The starting design was a 113-residue nanobody that sat against a largely helical face of its target, TreQ.

Target sequence: MKLINRDNEIVISIATLESVKQALIWEYIDHLDNNILDSKIYDQEAVVVTSDTLQSIKFADTMEDLEEYVNDIGWKLI

Starting nanobody, numbered sequentially along the chain: DVQLQASGGGSVQAGGSLRLSCVASQNVLNFFDVGWYRQVPGSQRERVALIFDDIPMYAGSVEGRFTISRDNAKNSIYLQMNNLKPEDSAVYYCRAMGRNAYWGQGTQVTVSS

Predicted structure:
Amino acid sequence: MKLINRDNEIVISIATLESVKQALIWEYIDHLDNNILDSKIYDQEAVVVTSDTLQSIKFADTMEDLEEYVNDIGWKLI
Amino acid sequence: DVQLQASGGGSVQAGGSLRLSCVASQNVLNFFDVGWYRQVPGSQRERVALIFDDIPMYAGSVEGRFTISRDNAKNSIYLQMNNLKPEDSAVYYCRAMGRNAYWGQGTQVTVSS
């Protein structure tokens, strides 16, 4: 199983539950930085929502649980 | 309100090492994400390393060379930078995220060939 980004590049060649979690966490924090904080308008509600999403990713029990978050950022598990 | 103070920058030859420190005015366990960013003049600030809930993560360009760590007793975040390259030259900023985002003052790192 591979993790593929929105540009169809391989992010992880042999995906595991933990490796997909770490890749998602890195990318969601990047999203927070670039789309919430760099907008020059701090949106505490968006930070709370993103933080809740990060906790859901951290505590996911299966790769299936992570698939929603993978797809939400335009990535794929194949 | 949170204050972050970064230090430890300086000039070093390529292949050398530096250790950056960042001291927080509150308990660092209050933040779900702490990290180091860097910026070259005229460029966007880029992520170098972060700790999310005790899991360290790195940009590909520094993986294997840099180590981020946290000392909860000292409310401090560190970046050990080994095998430094000229392209690592930048102003380095620490950052903490909890209910709000907080940035430290920059510390300059200059790596000579």

All structures and binding effects described here, however plausible, were computed and not measured.

The binder's CDR2 covered target Ile25, Trp26 and Ile29, with its Phe52 also reaching target Leu54 and Lys58. Binder Arg47, Asp53 and Arg95 formed salt bridges with target Asp30, Lys58 and Asp33, respectively, and CDR3 lay against target Leu37 and Tyr42. Both chains had an Asp33. Each round mutated the template, the best binder so far.

Round 1 combined I55R and R95W. Ile55 had packed on target Gln22, and Arg95 had paired with target Asp33. Swapped into the template, the mutations were predicted to impair binding. The complex could not be modelled reliably, although tryptophan could not have preserved the salt bridge.

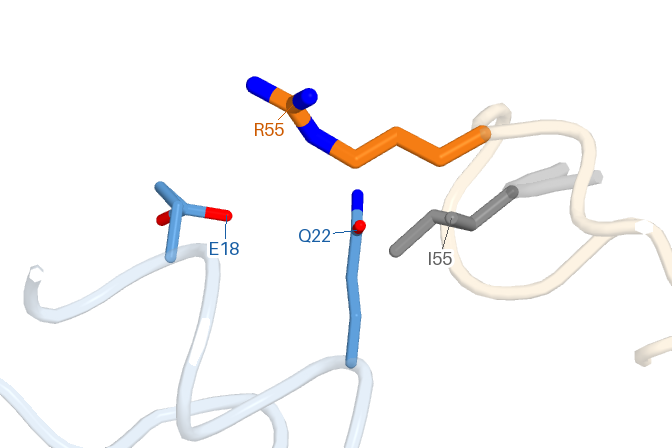
I55R near target Glu18 and Gln22, with the old side chain gray, the new one orange and target residues blue. Dashes in these pictures mark polar contacts in a single prediction; a bond that most other predictions lack is treated as absent in the text.

Round 2 paired D33R with F52I. Binder Asp33 had rested on target Ile29, and Phe52 on target Ile25, Ile29, Leu54 and Lys58. Predicted affinity was reduced. No dependable pose emerged, perhaps because isoleucine could not span the patch that the ring had covered.

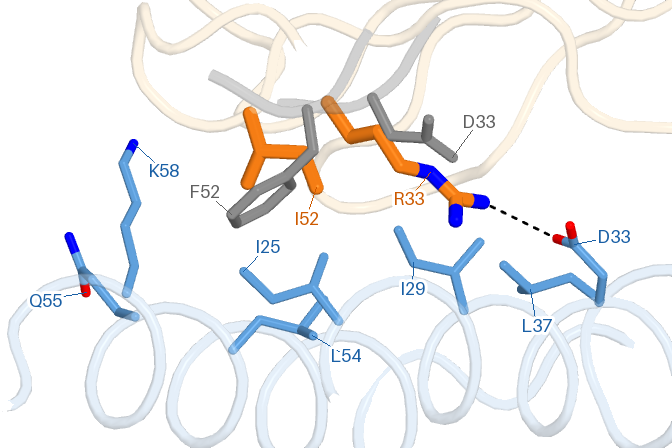
F52I and D33R with target Ile25, Ile29, Asp33, Leu37, Leu54, Gln55 and Lys58.

Round 3 joined F52I, at that same patch, to A59V, where alanine had touched target Trp26. This pair was predicted to impair binding. The binder's placement was again uncertain, and the shared loss of Phe52 was a plausible cause.

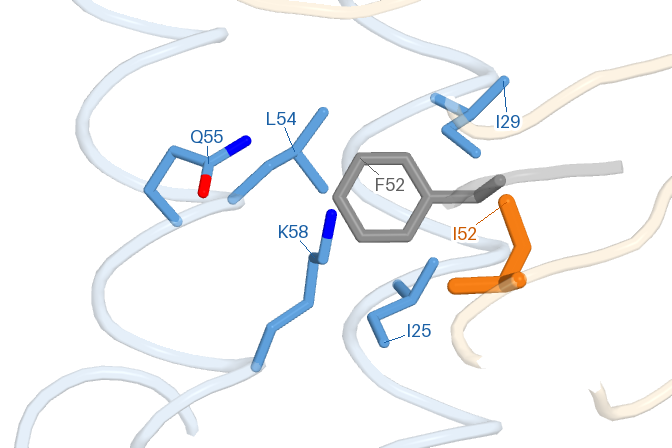
F52I with target Ile25, Ile29, Leu54, Gln55 and Lys58.

Round 4 introduced F32L and Y58P. Phe32 had lain against target Ser51, while Tyr58 only grazed target Trp26. These CDR1 and CDR2 mutations weakened modelled binding. Without a reliable pose, lost ring packing could not be distinguished from backbone distortion by proline.

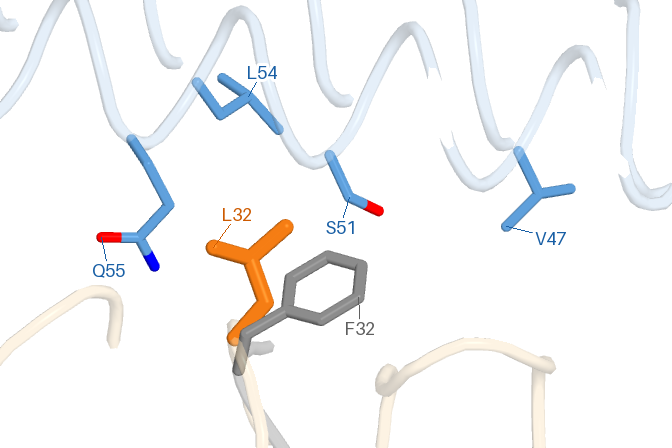
F32L with target Val47, Ser51, Leu54 and Gln55.

Round 5 tested D33N and N100R, at binder residues that had contacted target Ile29 and Tyr42, respectively. The variant's predicted hold on the target was weaker. Its pose was too uncertain to suggest why.

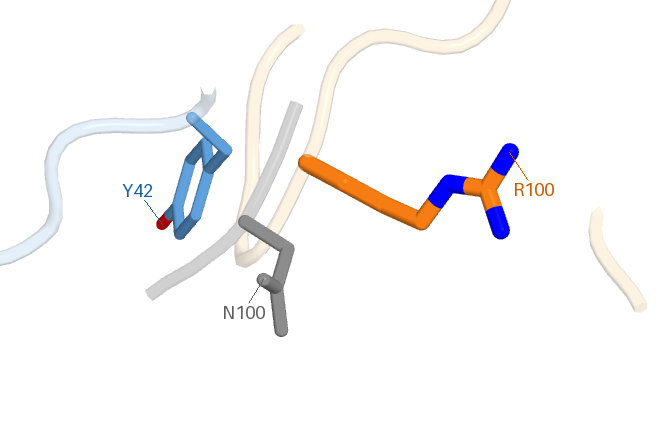
N100R beside target Tyr42.

Round 6 applied D33Y and F52W, replacing the aspartate on target Ile29 and the ring between target Ile25, Ile29, Leu54 and Lys58. Predicted binding was enhanced, and this mutant became the template. Tyr33 kept the Ile29 contact and hydrogen-bonded to target Asp33, while Trp52 retained its predecessor's partners and added target Gln55. Both a broader ring and a hydrogen-bond donor in place of an acid probably suited this surface, though their contributions were not separated.

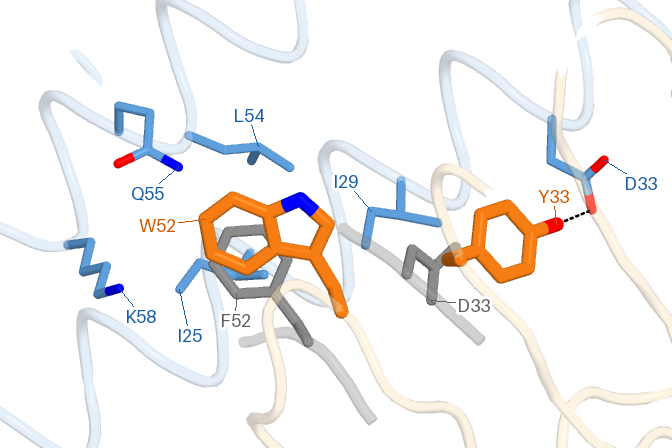
F52W and D33Y with target Ile25, Ile29, Asp33, Leu54, Gln55 and Lys58.

Round 7 made Y58I and A59I beside target Trp26, which Tyr58 had brushed and Ala59 had packed against. Placed in the template, they impaired computed binding. Both isoleucines made only glancing contact with Trp26, and a backbone hydrogen bond from binder Gly98 to target Tyr42 disappeared. Position 59 may have had little room for a branched side chain.

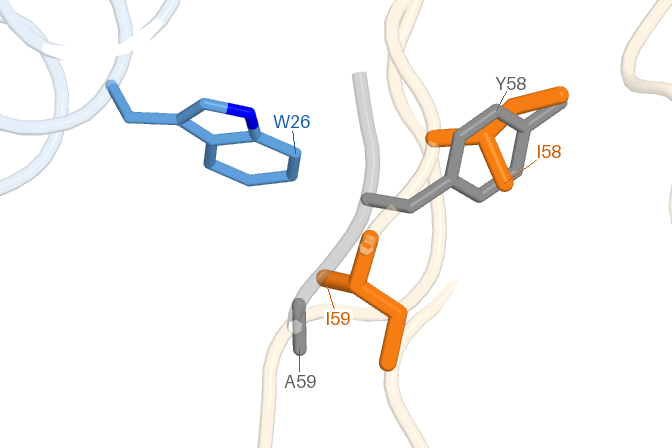
A59I and Y58I beside target Trp26.

Round 8 altered CDR3 with M97R and R99Y. In the template, Met97 lay on target Asp33 and Ile36, and Arg99 skimmed target Tyr42 and Gln44. Predicted affinity improved, and both mutations were carried forward. Tyr99 packed on target Gln44 and Val47, whereas Arg97 only grazed target Leu32, Asp33 and Val47. The ring's packing offered the more visible explanation, but neither mutation was tested alone.

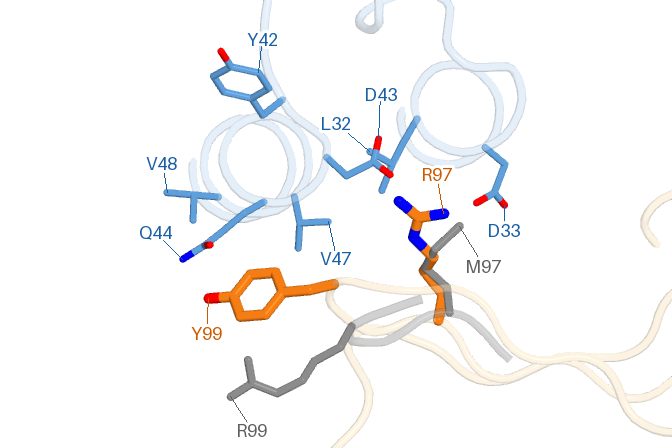
M97R and R99Y with target Leu32, Asp33, Tyr42, Asp43, Gln44, Val47 and Val48.

Round 9 combined Y33E and G98K. Tyr33 had packed on target Ile29 and Asp33, hydrogen-bonding to the latter, and Gly98 had brushed target Val47. The pair was predicted to impair binding. Glu33 brought a negative charge close to target Asp33, a likely source of repulsion, and Lys98 found no steady partner.

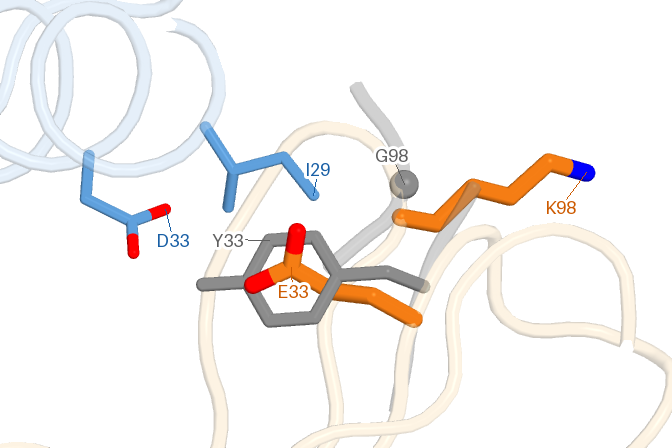
Y33E and G98K with target Ile29 and Asp33.

Round 10 introduced D53Y and R95H, at residues that had formed salt bridges with target Lys58 and Asp33, respectively. These CDR2 and CDR3 mutations greatly weakened modelled binding. Tyr53 packed on target Gln55 and Lys58 and hydrogen-bonded to Gln55, but His95 scarcely reached target Asp33. The new contacts apparently could not compensate for the lost charge pairs.

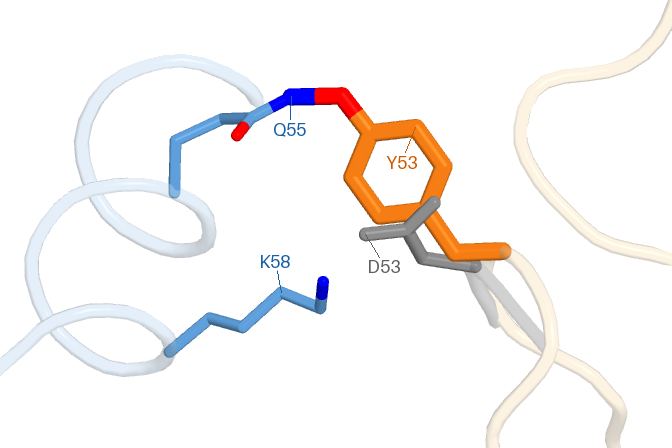
D53Y with target Gln55 and Lys58.

Round 11 tested Y33D and W52F, restoring the starting residues where Tyr33 had met target Ile29 and Asp33 and Trp52 had stretched from target Ile25 to Lys58. The variant's predicted hold was much weaker. Binder Asp33 made no lasting contact, and Phe52 packed only on target Ile25 and Leu54. This reversal supported the value of the round 6 pair.

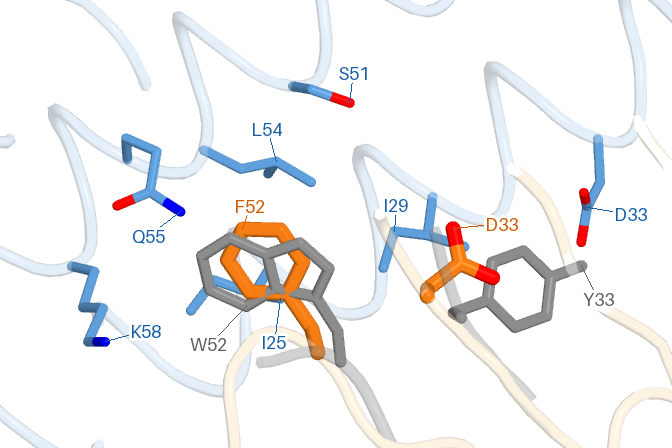
W52F and Y33D with target Ile25, Ile29, Asp33, Ser51, Leu54, Gln55 and Lys58.

Round 12 paired F32H with W52I. Phe32 had by then settled on target Leu32, Thr50, Ser51 and Leu54, and Trp52 covered target Ile25, Ile29, Leu54, Gln55 and Lys58. Predicted binding of the mutant was sharply diminished. As with every Ile52 variant, no reliable pose was found, which suggested a need for an aromatic ring there.

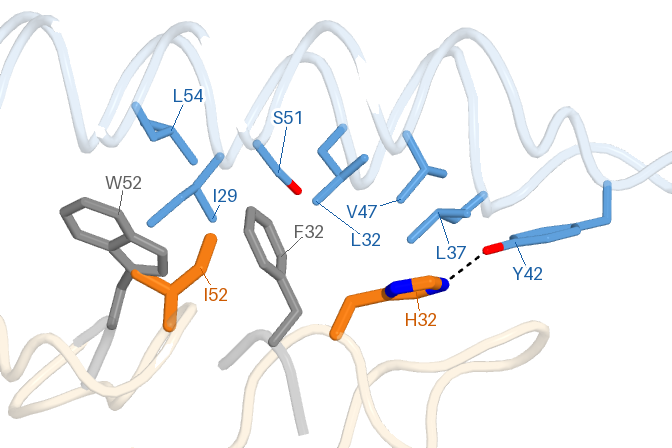
F32H and W52I with target Ile29, Leu32, Leu37, Tyr42, Val47, Ser51 and Leu54.

Round 13 made L29S and N30D, at CDR1 residues without steady target contacts. Swapped into the template, they left predicted binding essentially unaltered and were not retained. Neither new residue engaged the target, so these positions probably lay outside the interface.

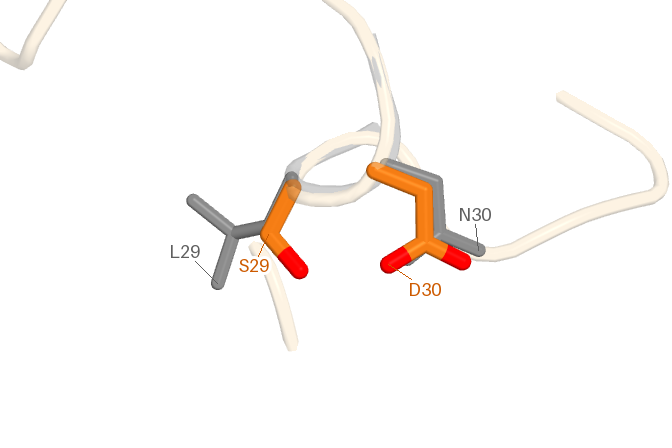
L29S and N30D, with no target residue close enough to be drawn.

Round 14 applied Y33F and Y58V. Tyr33 had packed on target Ile29 and Asp33 and hydrogen-bonded to the latter, while Tyr58 had grazed target Trp26. Predicted affinity improved, and the variant became the template. Phe33 kept the packing without the hydrogen bond, and Val58 remained marginal. The pose shifted: binder Phe32 moved onto target Leu37, Asp53 hydrogen-bonded to target Gln55, and Ile55 met target Lys58. The gain may have come from this reseating, and the hydroxyl appeared dispensable.

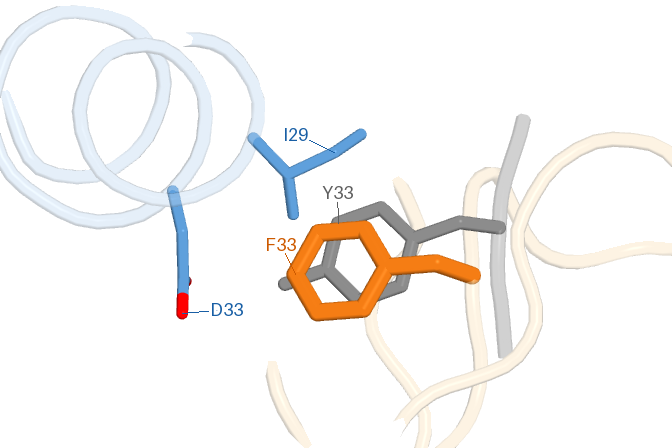
Y33F with target Ile29 and Asp33.

Round 15 combined F33W and L50T. Phe33 had rested on target Ile29 and Asp33, and Leu50 on target Trp26 and Ile29. The pair was predicted to impair binding severely. Trp33 additionally reached target Leu32 and Leu54, but Thr50 lost Trp26, and binder Arg97 lost a salt bridge it had acquired with target Asp38. The bulkier ring may have displaced the binder, or threonine may have been too short and polar for the hydrophobic patch.

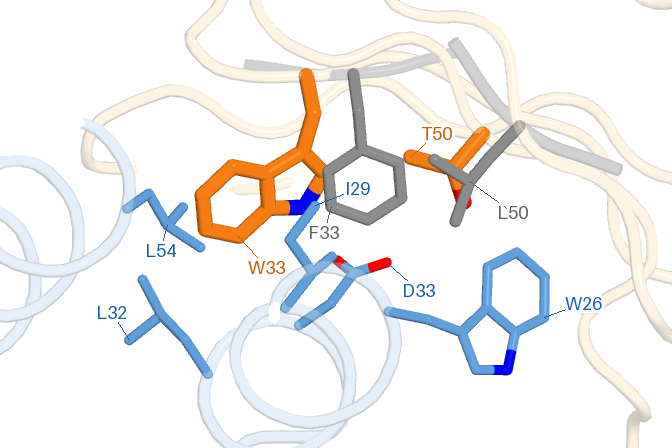
F33W and L50T with target Trp26, Ile29, Leu32, Asp33 and Leu54.

Round 16 introduced R95N and R97W. Both arginines had paired with target Asp33; Arg97 had also formed a salt bridge with target Asp38, packed on target Leu37, and hydrogen-bonded to the target backbone. These CDR3 mutations greatly weakened modelled binding. Asn95 had no stable partner, and Trp97 lay on target Ile36 and Tyr42. Removing both positive charges from an acidic surface was the likely cause.

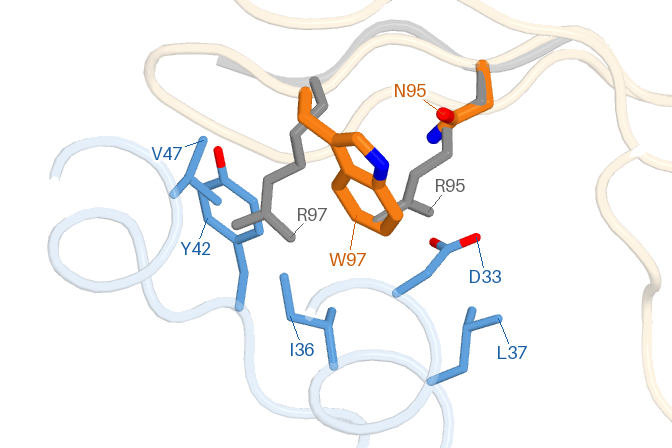
R97W and R95N with target Asp33, Ile36, Leu37, Tyr42 and Val47, the old binder superposed on the new pose.

Round 17 tested L50V and R95F, replacing the leucine on target Trp26 and Ile29 and the arginine paired with target Asp33. The variant's predicted hold was far weaker. Val50 kept both contacts, but Phe95 hardly touched target Asp33, the pose moved, and binder Arg97 also lost its salt bridge to that aspartate. Lost charge pairing seemed the likelier explanation, consistent with the other Arg95 replacements.

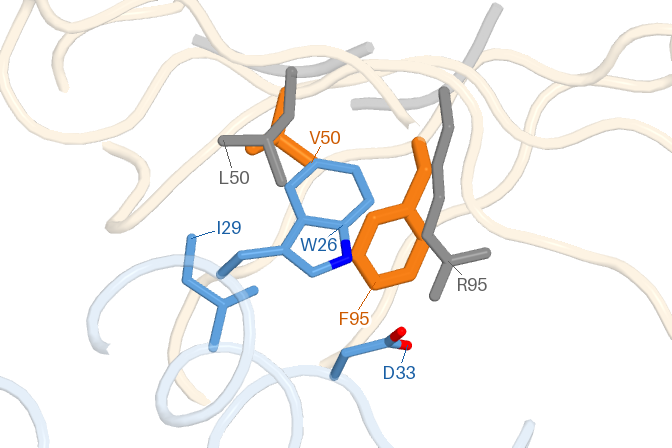
L50V and R95F with target Trp26, Ile29 and Asp33.

Round 18 paired F32R with R97T. Phe32 had packed on target Leu37, and Arg97 had engaged target Asp33, Leu37 and Asp38. Predicted binding of the mutant was greatly diminished. Arg32 lay on target Val47 and hydrogen-bonded to target Ser51, while Thr97 packed only on target Ile36. An arginine at 32 apparently could not substitute for one facing the aspartates, and the loss of packing on Leu37 may have contributed.

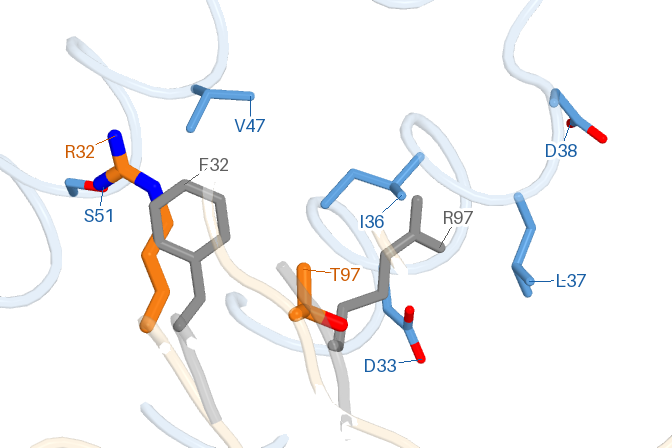
R97T and F32R with target Asp33, Ile36, Leu37, Asp38, Val47 and Ser51.

Round 19 applied F33H and D54G. Phe33 had lain on target Ile29 and Asp33, whereas Asp54 had no steady contact. Introduced into the template, the mutations boosted predicted binding and were kept. His33 preserved the packing and hydrogen-bonded to target Asp33, although binder Tyr37 and Arg97 lost their polar bonds to that residue. Gly54 stayed clear of the target, but binder Asp53 gained a backbone hydrogen bond to target Lys58, and Tyr99 packed on target Leu37. A compact polar ring and a more pliable CDR2 may each have helped.

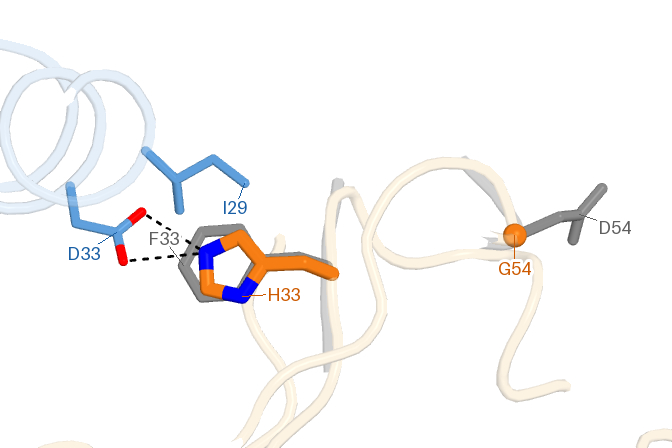
F33H and D54G with target Ile29 and Asp33.

This variant was the best overall, with a confidently modelled interface and far better predicted binding than the start. It carried D33H, F52W, D54G, Y58V, M97R and R99Y.

Final nanobody: DVQLQASGGGSVQAGGSLRLSCVASQNVLNFFHVGWYRQVPGSQRERVALIWDGIPMVAGSVEGRFTISRDNAKNSIYLQMNNLKPEDSAVYYCRARGYNAYWGQGTQVTVSS

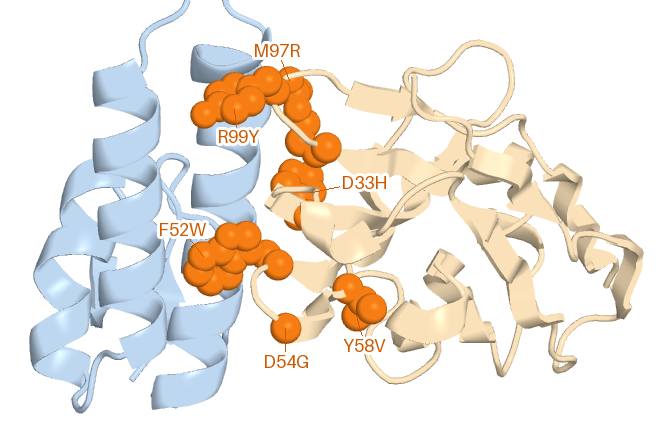
The whole final complex, with the target pale blue, the binder pale orange and side chains that differ from the start as orange spheres.

Overall, the predictions favored hydrophobic cover of target Ile25, Trp26, Ile29 and Leu54, with a broad tryptophan at binder position 52, supported by Leu50, Met57 and a small Ala59. At binder position 33 they favored a single ring (tyrosine, phenylalanine or histidine) against target Ile29 and Asp33. Complementary charges flanked this core, with binder Arg95 facing target Asp33, Arg97 facing target Asp38 and Asp53 facing target Lys58, while the unmutated Arg47 lay on target Trp26 and Asp30. Binder Phe32 and Tyr99 supplied rings against target Leu37, with Tyr99 also reaching target Tyr42 and Gln44.

Because mutations came in pairs, these single-position preferences remained inferences. The predictions argued against isoleucine at binder position 52, an acid or possibly a ring as large as tryptophan at 33, shortening Leu50, replacing Phe32, and giving up the arginines that faced the target's aspartates.